The surface of the clostridial Sigma-W factor that this minibinder covers is built from several helices and neighbouring loops, with nonpolar side chains lying among charged ones. The binder has 66 residues and meets that surface with two helices.

The target sequence is: MFFIMPSAENKIPDIEILIEEYSKSLIRICYMILKDEQLAEEAAFDTLYKAYKNYKNFRRDCSEKTWITSIAINTCKTYMRKSAYKEIASGNYISLAYASEEEMAEPFRSDDSIALLNAIYALPIKYKQVILLRYYQEMTVSEIAKALKEKENTISVRIKRAKEMLKELLKEEF

The starting binder is: MEKLIKKNKKKEVKYEAKLKALQAKFKAYKKAGEKAKAAKADKQAHDTQMIVMTIRMFISLLQDLM

Structure prediction before any mutation:
């Protein structure tokens, strides 16, 4: 007879459990940041490996999802600093890179959809990340603050500023 | 902006229905042992989920920019 040890409060979960729970959502957020499907998968699985390796350091002052998302954001930032990524980002936004597959591009081919995506991706990274966390991942200001290790007021102000920048970028489109 | 919100809400309904259909296909192909068909449906469901999430972001952001 086997006993599988129960999950103790300090026990590192099996990497397969983390993959099953988070891999698809992590690939989605990493894709929105990196604009490249293969890099997004790499970053998502790097994130899961880092979470697994560092699980004992998870202090539980936020949800597991929030903690793993913070690792994903930092992982994506590392990918964005590499010279290979700079070539991808300079010539192509997610909707346009994704547009190489006709079926996936169709819902965003209108001029206003392209403009909105381009405006989001034109934001400096610190503003882009709070917009994506707030509106794409649907995180609260409190959750974002914990994920980024920032004060809630700082996150609130950053979101407000990002929205002002988006309004300005979209002024002539709407 | 209200016209854009309405357009995107219609897209949301369309792509949510497509997502549900693809998830059902994945489940059926997996049960039937149709590995290649299941993998294709899973990829299409993942891509469609990304479309849905992007549309939801557009709606929420446009509402907040009003």

Every structure and every change in binding that follows is computed rather than measured. Each variant carries one or more swaps in the parent, meaning the best binder so far.

Judge the Lys43Tyr/Phe58Met/Leu65Gln variant: does predicted binding drop? All three sites lie on the binder's second helix. Lys43 forms a salt bridge with target Glu37, Phe58 nestles among target Phe108, Ser113, Leu116 and Leu117, and Leu65 rests against target Lys163 and Lys167.

Yes, it drops. The binder shifts, with Tyr43 against Glu37, Met58 moving to target Leu170, and Gln65 touching only Lys167. Lost nonpolar packing is a plausible cause, though no single swap can be blamed.

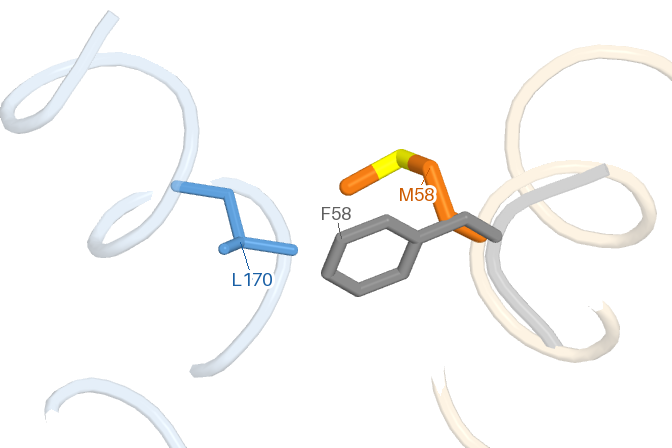
Phe58Met beside target Leu170, with the parent overlaid on the new pose, the old side chain gray, the new one orange and target residues blue. Here and below, any dashes link polar atoms that lie close in one sampled model; the text follows the consensus of the predictions, so the two can differ.

Would Ile51Phe be a gain or a loss for binding? Midway along the second helix, Ile51 fits against target Met104, Pro107 and Phe108.

A predicted loss. The ring keeps Met104 and Pro107 but loses Phe108, and a new salt bridge from binder Lys11 to target Asp111 does not compensate. The site seems to suit a compact, branched side chain better.

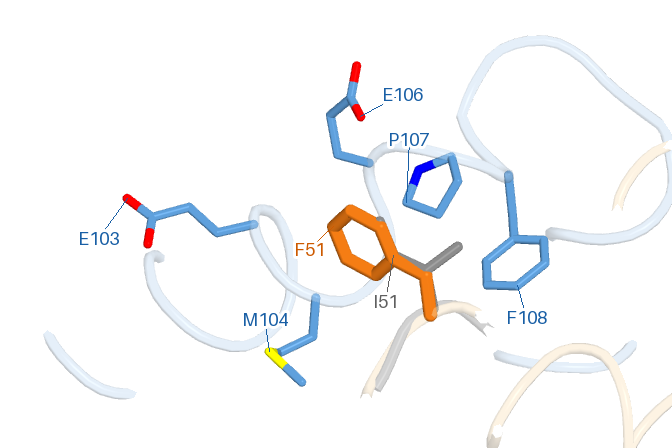
Ile51Phe with target Met104, Pro107 and Phe108.

Suppose someone swapped in Phe58Tyr, adding a hydroxyl to the ring that meets target Phe108, Ser113, Leu116 and Leu117. Would that be an upgrade?

No, a predicted downgrade. The variant cannot be placed reliably on the target, so its contacts are unknown. Perhaps the hydroxyl is costly to bury in such oily surroundings.

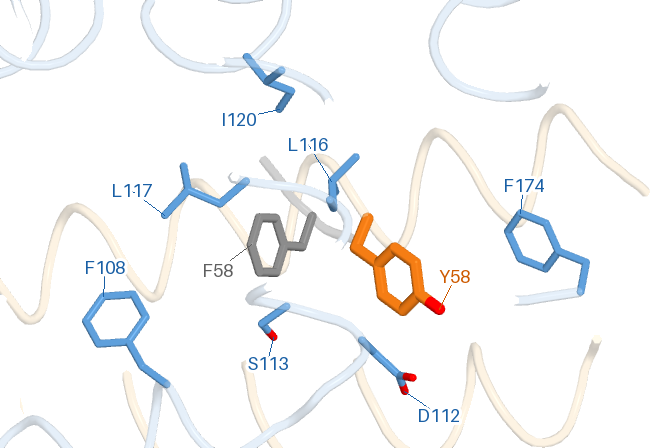
Phe58Tyr among target Phe108, Ser113, Leu116 and Leu117.

Now judge His46Asn, earlier in the second helix, where the histidine leans on target Ile27: does binding drop?

No, it is predicted to climb steeply, and this variant becomes the parent. Asn46 trades the Ile27 contact for a hydrogen bond to target Arg28. Its short amide probably puts an oxygen just where the arginine can donate to it.

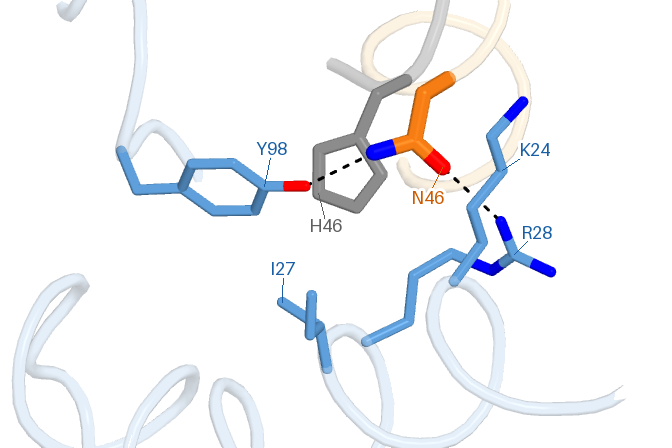
His46Asn near target Lys24, Ile27 and Arg28.

Binder Met53 lies against target Arg28 and Tyr136. Would Met53Trp be a gain or a loss?

A large computed loss. Tryptophan keeps both neighbours, but the binder moves, breaking the hydrogen bond from its Asn46 to Arg28 and a salt bridge from its Lys7 to target Asp112. The rigid double ring likely needs more room than this site offers.

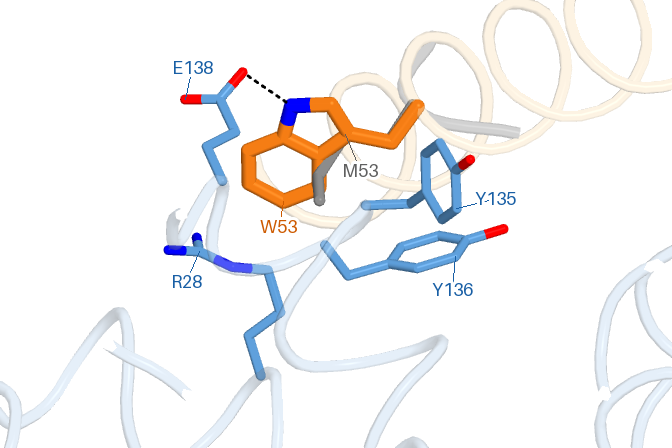
Met53Trp with target Arg28 and Tyr136, the parent overlaid on the new pose.

Suppose we make Asp64Ile, near the end of the second helix. The aspartate touches and hydrogen-bonds to target Tyr135 and pairs with target Lys163. Is that an upgrade?

No, a severe downgrade in predicted binding, with no trustworthy bound structure to inspect. Isoleucine's side chain can form neither a hydrogen bond nor a salt bridge, which may be the reason.

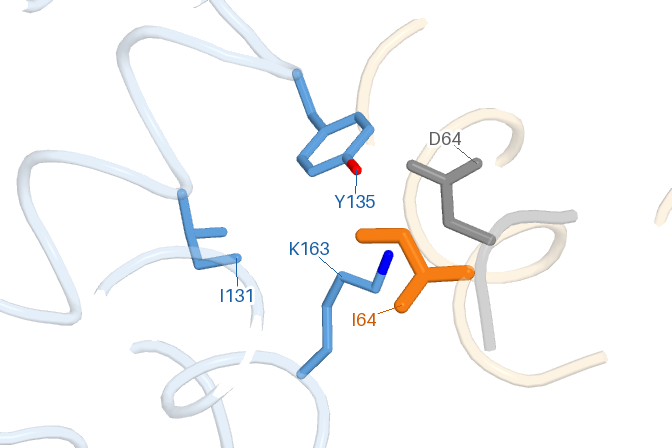
Asp64Ile near target Ile131, Tyr135 and Lys163.

Next door, binder Leu65 lies along target Lys163 and Lys167, with a backbone hydrogen bond to the latter. Judge Leu65Val: does modelled binding drop?

Yes, sharply. Valine still touches both lysines, but the hydrogen bond goes, as does the contact between binder Leu62 and target Leu116. Binder Met66 picks up target Leu170 and Phe174. Valine branches close to the backbone and may distort the end of the helix.

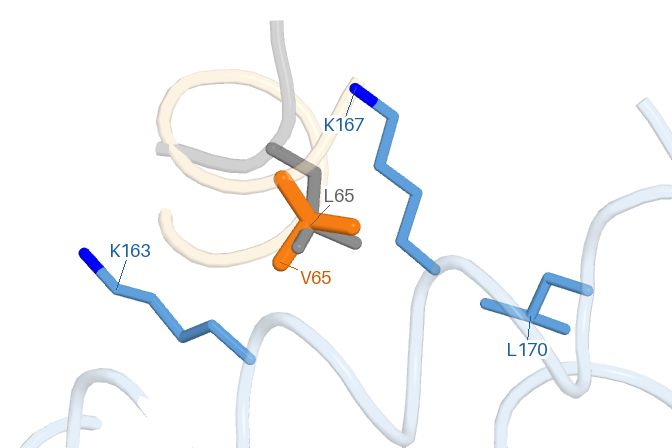
Leu65Val with target Lys163, Lys167 and Leu170.

Would Asp42Trp/Lys43Trp/Leu65Asp be a gain or a loss? In this parent, Asp42 pairs with target Lys24, Lys43 has no lasting partner, and Leu65 holds its two target lysines.

A heavy predicted loss. Both tryptophans reach target Ile27, Trp43 also meets target Tyr31 and Glu37, and Asp65 forms a salt bridge with target Lys167. Yet the binder is displaced, and its N-terminal end loses contacts with target Asp112 and Phe174. The new contacts apparently come at the expense of overall fit, though the swaps' shares cannot be separated.

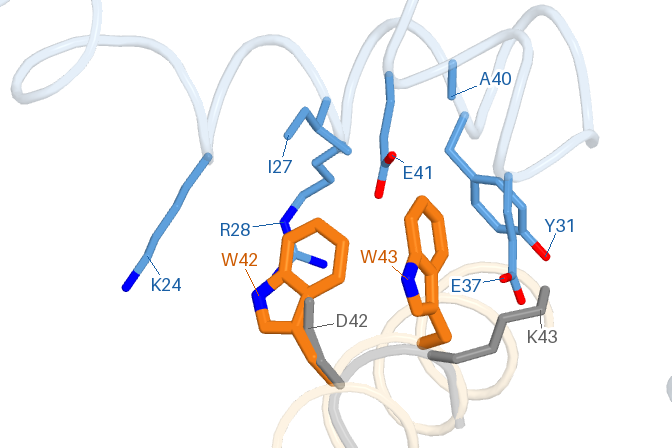
Asp42Trp and Lys43Trp with target Lys24, Ile27, Tyr31 and Glu37, the parent overlaid on the new pose.

Suppose that unpartnered binder lysine alone changes, in Lys43Arg. Would that be an upgrade?

No, a large computed downgrade. Arg43 gains a salt bridge to target Glu37, which looks favorable, so the contacts do not explain this result.

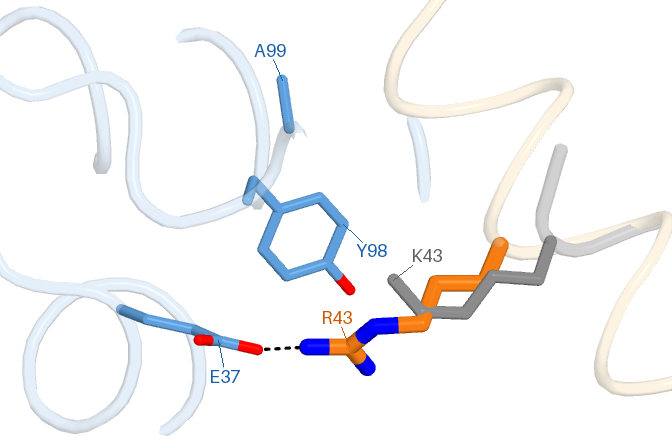
Lys43Arg near target Glu37, Tyr98 and Ala99.

One turn along, binder Asp47 rests on target Met104. Is Asp47Arg a gain or a loss?

A predicted gain, and it joins Asn46 in the parent. Arg47 keeps Met104 and forms salt bridges with target Glu37 and Glu103, so a positive charge seems to suit this acidic neighbourhood better than a negative one. Nearby, binder Lys43 now pairs with target Glu41, and Asn46 adds a hydrogen bond to the backbone of target Lys24.

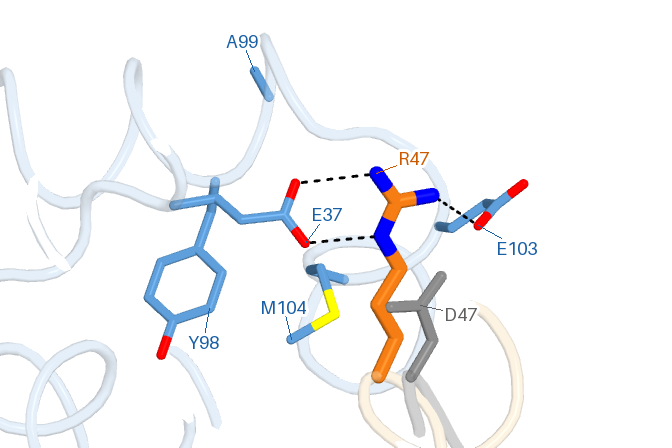
Asp47Arg with target Glu37, Glu103 and Met104.

Judge the Gln49Met/Phe58Ile/Met66Gln variant: does binding drop? Gln49 touches target Arg28, Phe58 occupies the patch of target Phe108, Ser113, Leu116 and Leu117, and Met66, at the binder's tail, has no regular partner.

No, predicted binding climbs, and all three swaps pass into the parent. Met49 stays on Arg28, Ile58 keeps the patch except for Ser113, and Gln66 remains free. On the binder's first helix, Leu4 now touches Ser113 and Asn8 hydrogen-bonds to it. The smaller isoleucine may let that helix approach, but the credit belongs to the three swaps together.

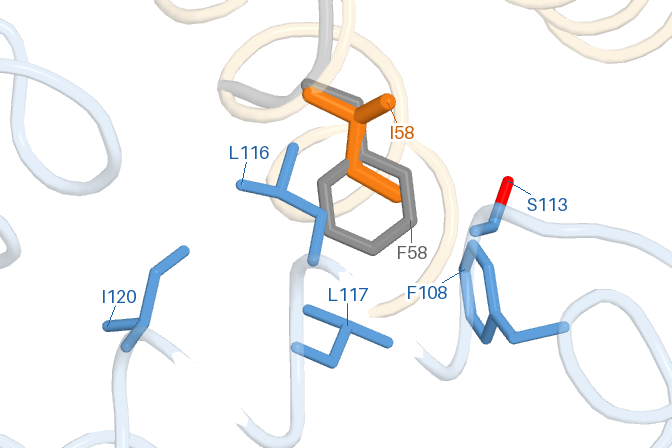
Phe58Ile among target Phe108, Ser113, Leu116 and Leu117.

Suppose someone swapped in Arg56Lys, where the arginine only grazes target Glu138. Would that be an upgrade?

No, the prediction is more of a wash, and the parent keeps arginine. Lysine brushes Glu138 just as lightly, and with the charge preserved there is probably little for the target to notice.

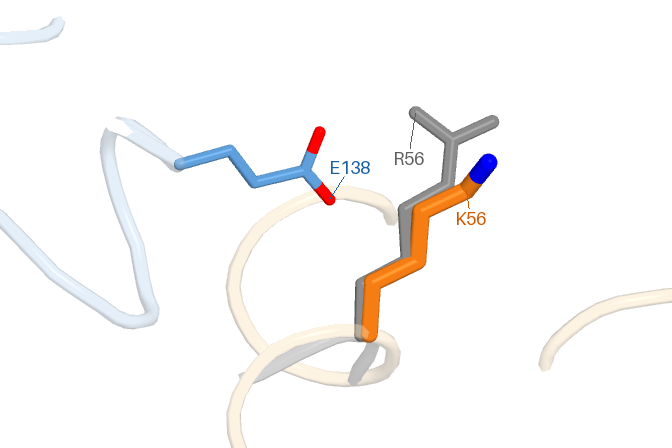
Arg56Lys beside target Glu138.

Would Asn8Ser/Met53Val/Leu65Ala be a gain or a loss? Asn8 hydrogen-bonds to target Ser113, Met53 spans target Arg28 and Tyr136, and Leu65 lies on target Lys163 and Lys167.

A large loss in modelled binding. Ser8 lets go of the target, Val53 retains only Tyr136, and Ala65 scarcely reaches Lys167. Each replacement seems too short for its job, though which costs most is unknown.

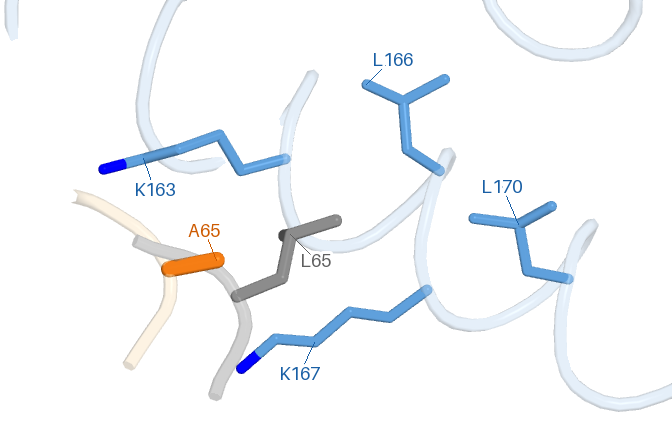
Leu65Ala with target Lys163, Leu166, Lys167 and Leu170.

Judge Lys43Arg again, now that the parent carries Arg47 and its Lys43 pairs with target Glu41: does predicted binding drop?

No, it holds steady, and the lysine stays. Arg43 finds no lasting partner, suggesting that the Glu41 bridge is worth little. The same swap was very costly in an earlier parent, so an outcome can depend on the rest of the binder.

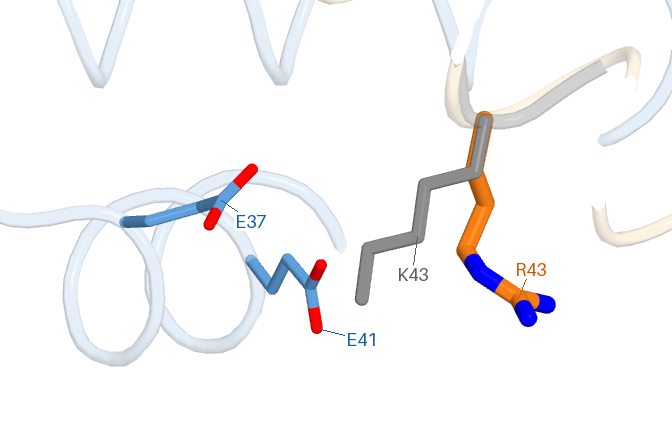
Lys43Arg near target Glu37 and Glu41.

Suppose we make Leu61Glu, at a binder position surrounded by target Ile120, Tyr135, Lys163 and Leu166. Is that an upgrade?

No, a steep predicted downgrade, and how this variant would sit is uncertain. Burying a carboxylate in a mostly nonpolar pocket likely costs more than the nearby lysine could repay.

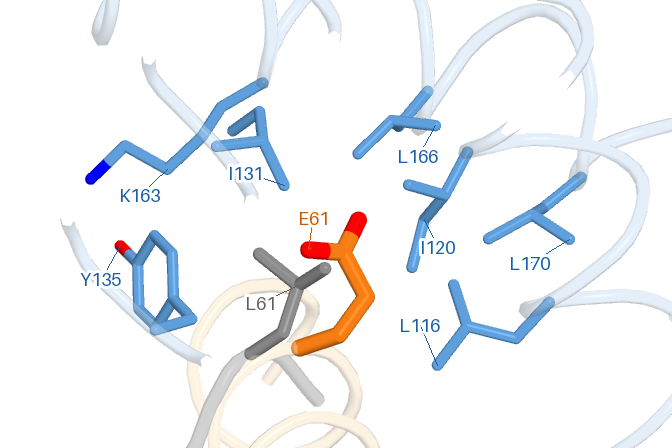
Leu61Glu overlaid on the parent's pose, with target Ile120, Tyr135, Lys163 and Leu166.

Is Ile51Gly/Thr54Ser/Ile55Phe a gain or a loss? All three original residues touch target Phe108, while Ile51 also meets target Met104 and Pro107, and Thr54 meets target Leu117.

A major computed loss. Neither Gly51 nor Phe55 holds a contact, Ser54 merely skims target Met32 and Tyr136, and even binder Ile58 loses Phe108. Together the swaps appear to dismantle the packing around that ring, and glycine may also weaken the helix.

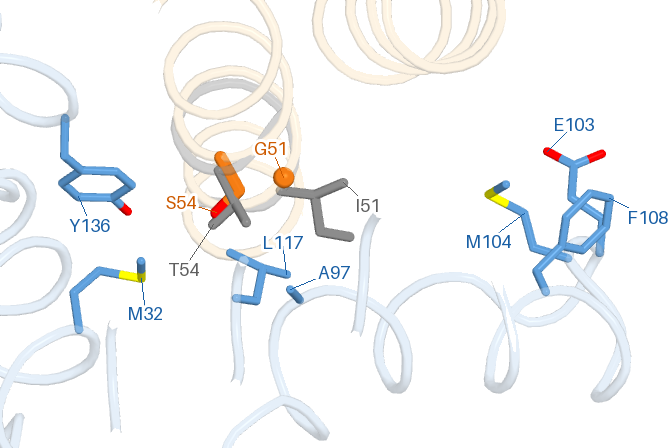
Ile51Gly and Thr54Ser with target Met32, Met104, Phe108, Leu117 and Tyr136.

Binder Asn46 touches target Lys24 and Arg28, hydrogen-bonding to the lysine's backbone and to the arginine. Judge Asn46Gln: does binding drop?

No, it is expected to hold about level, and asparagine stays. Glutamine makes the same bonds, which suggests that the amide matters more than the exact length.

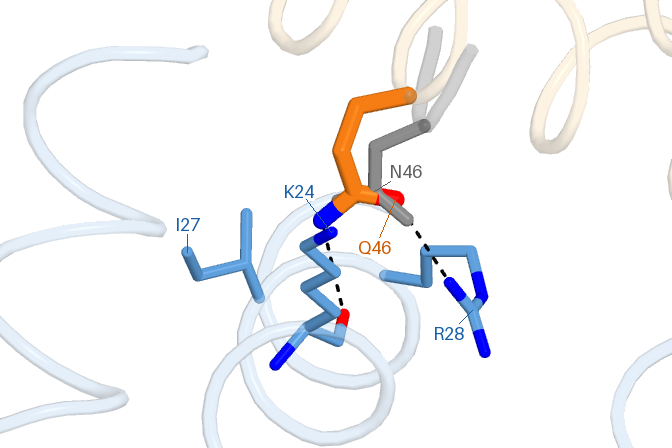
Asn46Gln with target Lys24, Ile27 and Arg28.

Suppose someone swapped in Leu61Trp, in the pocket of target Ile120, Tyr135, Lys163 and Leu166. Would that be an upgrade?

No, a large predicted downgrade. Trp61 adds a hydrogen bond to Tyr135 but loses Ile120, and the binder shifts, pulling its Leu4 off target Asp111, Asp112 and Ser113. Taken with the glutamate result, this implies that the pocket is selective for size as well as nonpolar character.

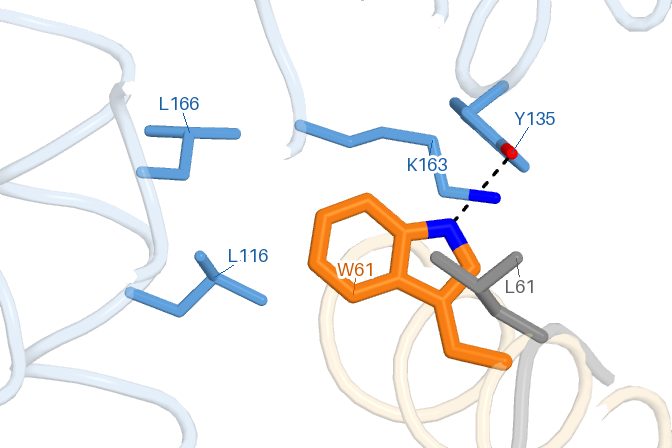
Leu61Trp with target Tyr135, Lys163 and Leu166, the parent overlaid on the new pose.

The best design overall carries His46Asn/Asp47Arg/Gln49Met/Phe58Ile/Met66Gln. It is predicted to bind far better than the starting binder, and its interface is modelled with confidence.

Its sequence is: MEKLIKKNKKKEVKYEAKLKALQAKFKAYKKAGEKAKAAKADKQANRTMMIVMTIRMIISLLQDLQ

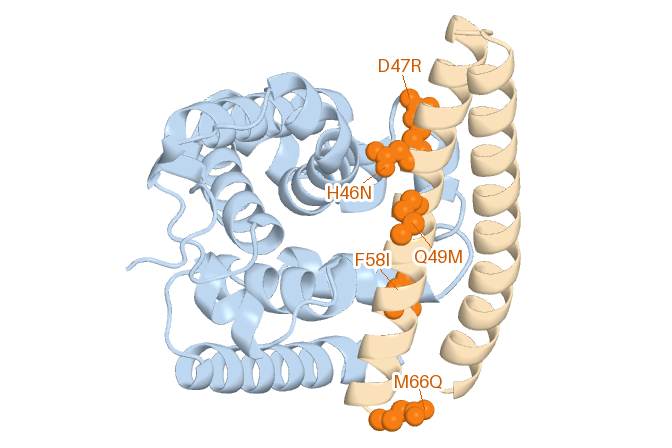
The final complex, with the target pale blue, the binder pale orange and the side chains that differ from the start as orange spheres.

So what does this target want? Early in the binder's second helix, the predictions favor matched polar groups: an amide at 46 for target Lys24 and Arg28, and arginine at 47 for target Glu37 and Glu103. Through the middle they favor moderately sized, mostly nonpolar side chains, with binder Ile51, Thr54, Ile55 and Ile58 around target Phe108, flexible Met53 against target Tyr136, and Leu61 reaching target Ile120. At the far end they favor binder Asp64 for target Tyr135 and Lys163, and Leu65 along target Lys163 and Lys167. Binder position 56 tolerates either arginine or lysine, while arginine at 43 brings no benefit.

The predictions disfavor large rings at binder positions 51, 53 and 61, tyrosine at 58, a negative charge at 61, and shortening the side chains that do the packing. They also warn against trusting a new contact for its own sake, especially when the binder shifts and its first helix loses its hold around target Asp112.